Researcher: How can a helical binder cover an exposed hydrophobic patch while satisfying the backbone groups and charges around it? That is the problem on U6 snRNA-associated Sm-like protein LSm6, from leotiomyceta.

Target: MENGASSEGRDPSAFLGEIIGAPVTVKLNSGVVYRGELQSVDGYMNIALERSEEFVDGKLRRSYGDAFIRGNNVLYISAQ

Starting binder: PPLTEEEKKEAEELIEEAEELIEEIKGSKTAYELFFLGLEKIKNKPELSKKQIEALKELIEELKKYIKRMRQ

Modelled complex:
């Protein structure tokens, strides 16, 4: 009997389906921040959000429904 | 403009700190994946810049806030 212990951490790519629907923050290269619910993300970090809000300098500027963010404009994504 | 060697070391240290903090939240699969994607996006720029150093610091602050909330 072999007990092959795997000490590897979890593969983050295995959780991609679990993050859909999550509340997220997306910071753009311009400094603009979007917050919303993650509808989709692809390998280029093209991002679709639902119920999105746009923040500039920490202040809400606009509320959108659906928003699409091109990956080349994304600085980072994070959990709320 | 290109980063100084001091700024490159700062960025490397910030990346290591972010990686350590992300490992602290492995029990939250959703947050783990989102912060990991955020860090990977910052790391995969064609060149590291002062904006990316600022982004790393911001991501670390978000990670610390998240960890604090997890402990409540």

Modeller: All structures and shifts in binding here are computed, and none has been checked by measurement.

Researcher: What does the binder swap E58V do?

Modeller: Glu58, in helix 3, forms a salt bridge with target Lys27 and both touches and hydrogen-bonds to target Tyr76. Predicted affinity falls sharply against the parent, the best design so far. No reliable binding arrangement emerges, plausibly because valine cannot make either polar interaction.

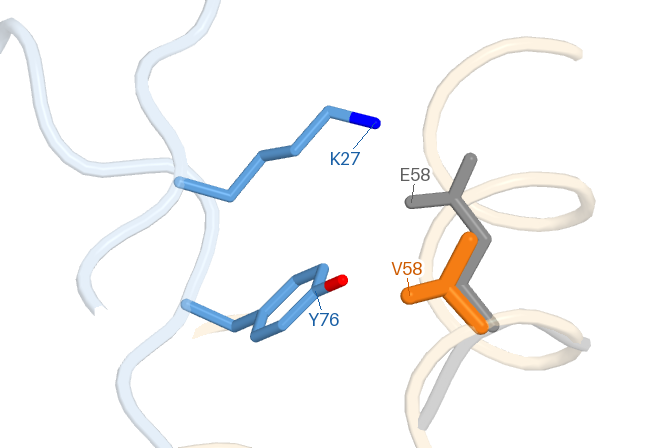
E58V is overlaid on the parent's pose, with the old side chain gray, the new orange, and target Lys27 and Tyr76 blue. Each close-up shows one of several predicted models, with close polar atoms joined by dashes; the text goes by what most predictions agree on, which may be fewer bonds.

Researcher: And E58I?

Modeller: It replaces the same glutamate, and predicted affinity is again far lower. The complex is uncertain, suggesting that extra hydrocarbon cannot substitute for the charge pair.

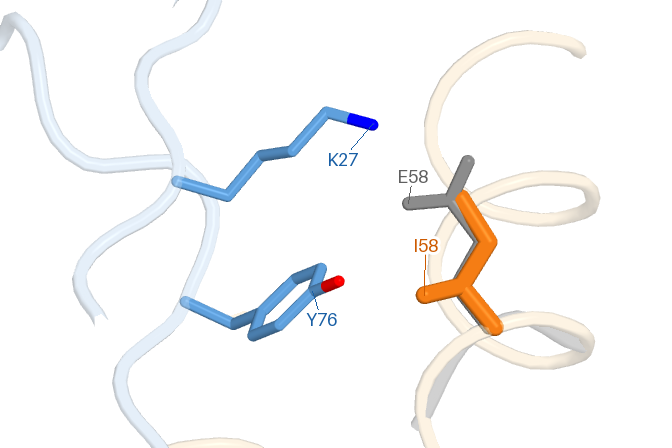
E58I is overlaid on the parent's pose beside target Lys27 and Tyr76.

Researcher: What about F36R, in helix 2?

Modeller: Phe36 has no consistent target contact. Predicted affinity rises, and the swap is kept. Arginine also lacks a steady partner, but binder Thr30 gains a backbone hydrogen bond with target Glu18, and binder Leu37 meets target Phe15, while other contacts lapse. The benefit may be indirect.

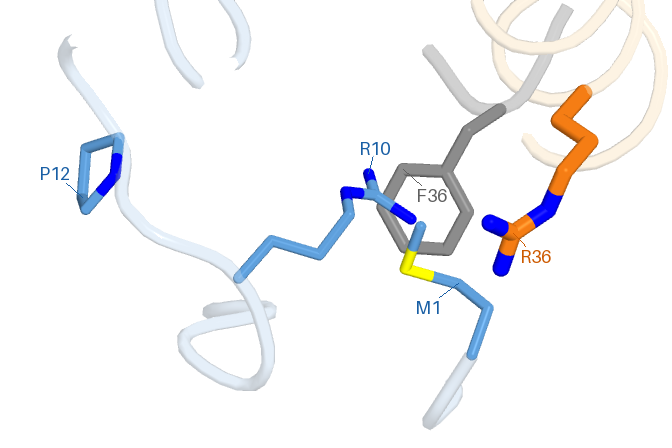
F36R is shown with target Met1, Arg10 and Pro12.

Researcher: How does G38F fare?

Modeller: Gly38 grazes target Tyr76 and Ile77. Predicted affinity falls steeply. The binder has no dependable placement, probably because a ring cannot fit where helix 2 approaches the target strand.

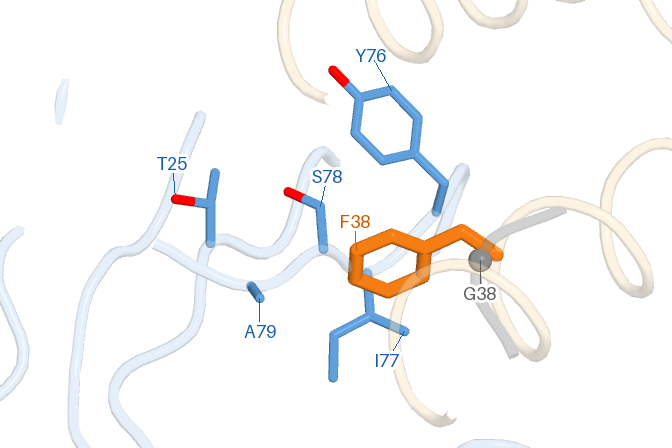
G38F is overlaid on the parent's pose near target Tyr76 and Ile77.

Researcher: What happens with K29P and K41M together?

Modeller: Lys29 touches target Glu18; Lys41 lies against target Met45 and Val74 and hydrogen-bonds to the Gly71 backbone. Predicted affinity is higher, so both carry forward. Pro29 makes no lasting contact, while Met41 keeps the hydrophobic partners and adds target Tyr76, which binder Glu58 releases. Methionine may suit this greasy patch, though neither swap is isolated.

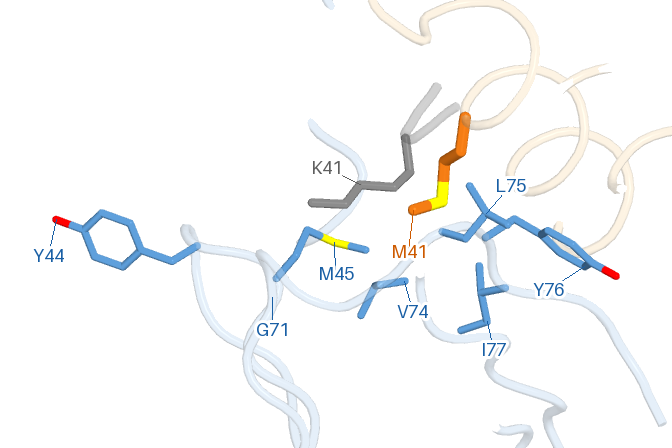
K41M is shown with target Met45, Val74 and Tyr76.

Researcher: And L37F?

Modeller: Leu37 nestles among target Pro12, Phe15, Leu16 and Ile77. Predicted affinity falls. Phenylalanine retains only Ile77, so despite new contacts elsewhere, the flat ring seems a poorer fit.

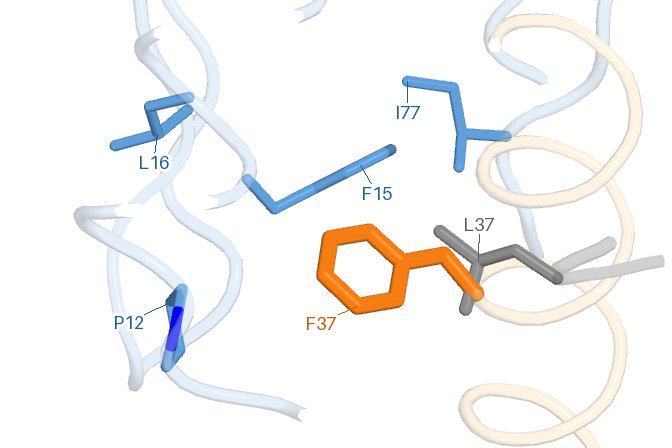
L37F is shown with target Pro12, Phe15, Leu16 and Ile77.

Researcher: What about T30F with R69Y?

Modeller: Thr30 rests on target Ile19, and Arg69 hydrogen-bonds to the target's Gln80 backbone. This design's predicted affinity is much lower. Phe30 touches target Phe15 and Ile19, but Tyr69 has no regular partner. Either bulk at 30 or the lost bond could be responsible.

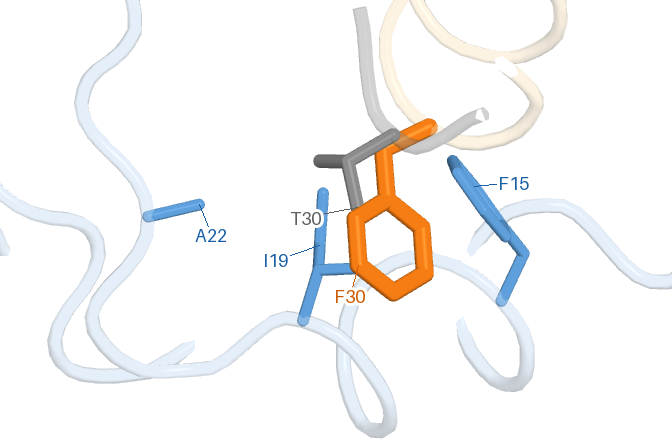
T30F is shown with target Phe15, Ile19 and Ala22.

Researcher: And A31F with F35I?

Modeller: Ala31 brushes target Ala79, while Phe35 covers target Ser78 and Ala79. Predicted affinity falls greatly. No trustworthy complex results; crowding at 31 and losing the ring at 35 are both possible causes.

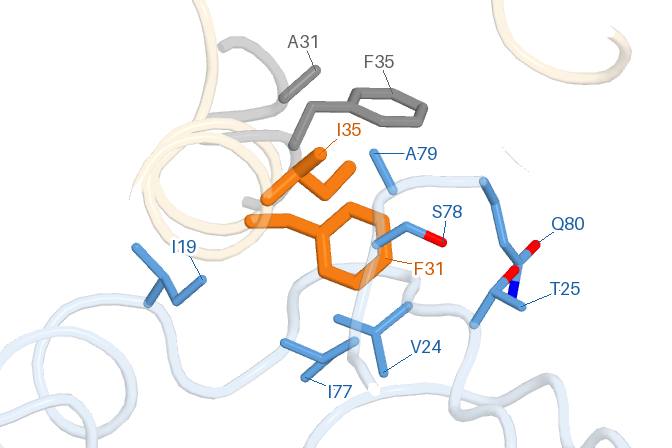
A31F and F35I are overlaid on the parent's pose near target Ser78 and Ala79.

Researcher: What does G38Y do?

Modeller: It replaces the glycine skimming target Tyr76 and Ile77. Predicted affinity is far lower. As with phenylalanine, the placement is uncertain, which points to a lack of room.

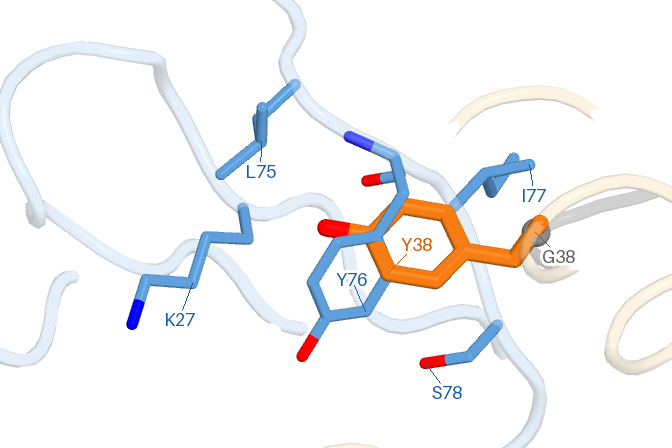
G38Y is overlaid on the parent's pose near target Tyr76 and Ile77.

Researcher: How about T30I?

Modeller: Thr30 leans on target Ile19. Predicted affinity is about the same, and the parent stays. Isoleucine keeps that contact, so either beta-branched side chain apparently serves.

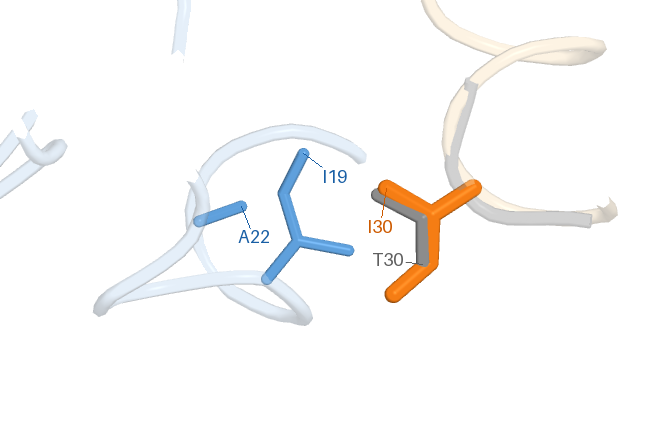
T30I is shown with target Ile19 and Ala22.

Researcher: And L37I with R69K?

Modeller: Leu37 contacts target Pro12, Phe15, Leu16 and Ile77; Arg69 bonds to the target's Gln80 backbone. Predicted affinity holds level, and neither swap is kept. Ile37 loses only Leu16, and Lys69 preserves the bond, so similar chemistry seems sufficient.

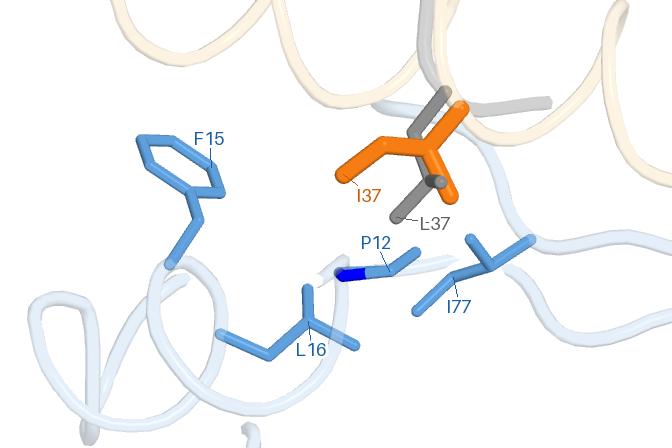
L37I is shown with target Pro12, Phe15, Leu16 and Ile77.

Researcher: What happens with A55Q?

Modeller: Ala55, in helix 3, sits against target Leu75 and Tyr76. Predicted affinity falls sharply. Glutamine still touches both, but binder Leu34 and Leu37 lose target Ile77, as though the longer side chain props the interface open.

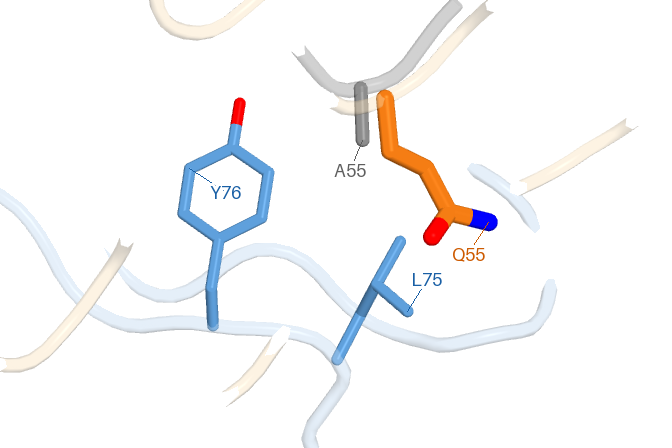
A55Q is shown with target Leu75 and Tyr76.

Researcher: And A31M?

Modeller: Ala31 only just reaches target Ala79. Predicted affinity is much lower. The binder finds no convincing position, which suggests, alongside the design containing Phe31, that space here is tight.

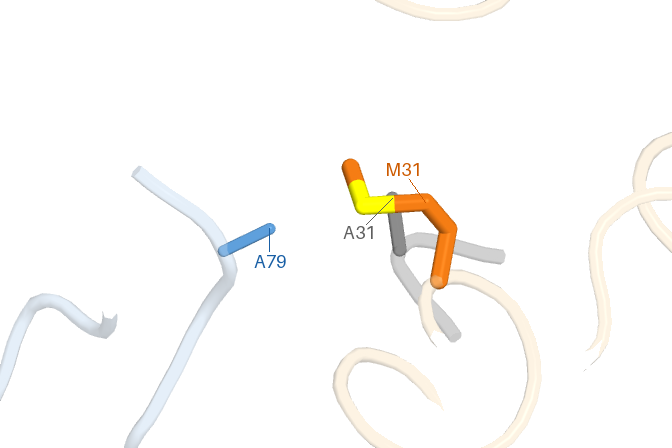
A31M is shown with target Ala79.

Researcher: What about E62M with R69K?

Modeller: Glu62 hydrogen-bonds to target Tyr76 and Ser78, and Arg69 to the target's Gln80 backbone. Predicted affinity falls steeply. Met62 touches its partners without those bonds, while Lys69 keeps its own. Since R69K appeared tolerable earlier, losing glutamate's hydrogen bonds is the likelier cause.

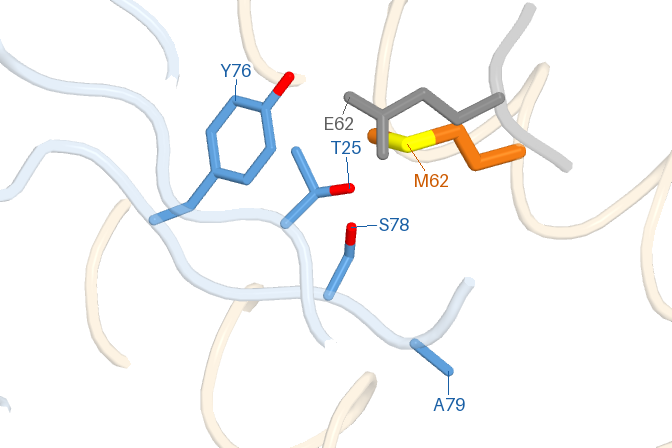
E62M is shown with target Tyr76 and Ser78.

Researcher: How do L34Q and F35W fare together?

Modeller: Leu34 spans target Phe15, Ile19, Val24 and Ile77 through Ala79; Phe35 covers target Ser78 and Ala79. Predicted affinity is far lower. Trp35 keeps its partners, but Gln34 loses Val24 and Ile77. Burying a polar amide is probably costly, although tryptophan may contribute.

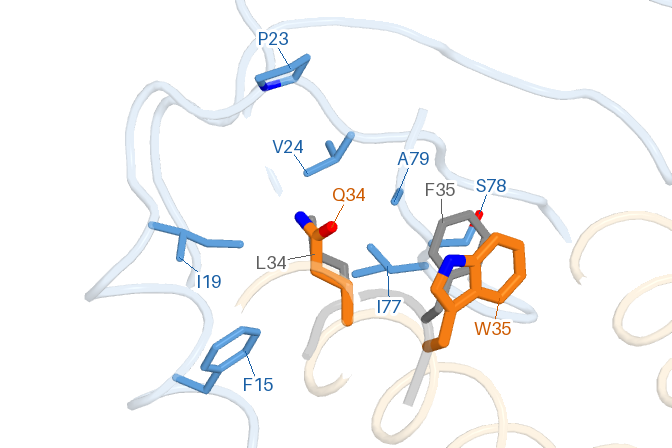
L34Q and F35W are shown with target Ile19, Val24, Ile77, Ser78 and Ala79.

Researcher: And E33Q?

Modeller: Glu33 lies against target Phe15. Predicted affinity rises, and this design becomes the parent. Gln33 keeps Phe15 and adds target Glu18, perhaps because removing the negative charge eases repulsion.

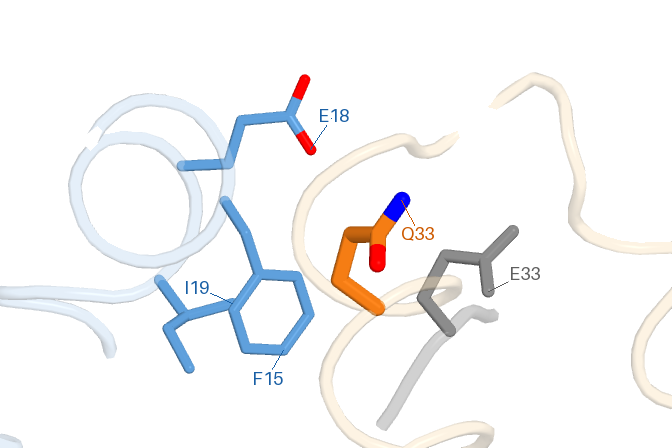
E33Q is shown with target Phe15, Glu18 and Ile19.

Researcher: What does Q33I do?

Modeller: Gln33 touches target Phe15 and Glu18. Predicted affinity is essentially unchanged, so glutamine stays. Isoleucine trades Phe15 for target Ile19, suggesting that neutrality matters more than the amide.

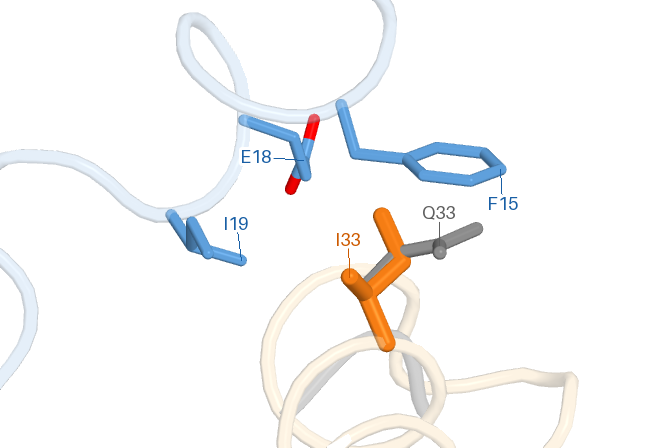
Q33I is shown with target Phe15, Glu18 and Ile19.

Researcher: And G38S with Y66V?

Modeller: Gly38 lightly contacts target Tyr76 and Ile77, and Tyr66 grazes target Gln80. Predicted affinity falls greatly. Ser38 touches Ile77 and hydrogen-bonds to its backbone, but binder Leu37 and Met41 lose that residue, and Val66 has no stable contact. Even serine may be too large, though Y66V could share the cost.

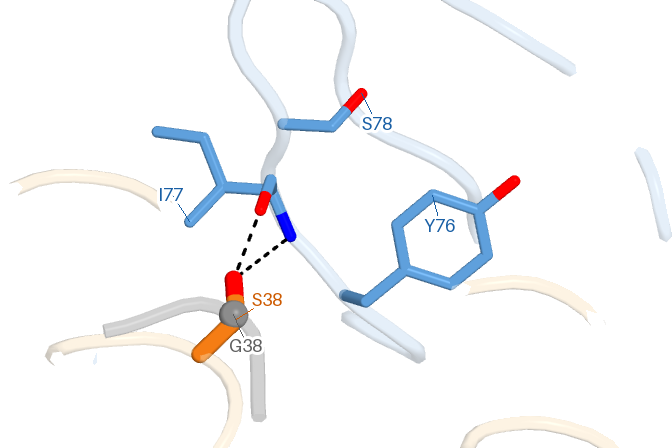
G38S is shown with target Tyr76, Ile77 and Ser78.

Researcher: Which design comes out best?

Modeller: The one carrying K29P, E33Q, F36R and K41M, whose predicted affinity is far higher than the starting binder's.

Its sequence: PPLTEEEKKEAEELIEEAEELIEEIKGSPTAYQLFRLGLEMIKNKPELSKKQIEALKELIEELKKYIKRMRQ

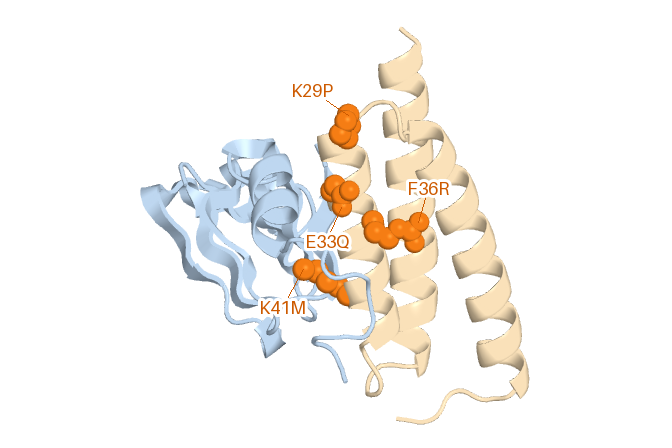
The final complex shows the target in pale blue and the binder in pale orange, with side chains changed from the start as orange spheres.

Researcher: So what does this target want from a binder?

Modeller: The predictions favor a hydrophobic face on helix 2, set close against the target strand running from Leu75 to Ala79. The binder supplies Leu34, Phe35, leucine or isoleucine at 37, and Met41, whose benefit is seen only together with Pro29. An uncharged residue at 33 is preferred beside target Glu18, and Arg36 helps for reasons the contacts leave unclear.

Around that face, they favor polar partners: binder Glu58 for target Lys27, and binder Glu62 for target Tyr76 and Ser78. They also favor small residues where the chains approach closely, namely binder Ala31, Gly38 and Ala55. They argue against enlarging those positions, making either glutamate hydrophobic or placing a ring at 37, and, less certainly, against a polar side chain at 34.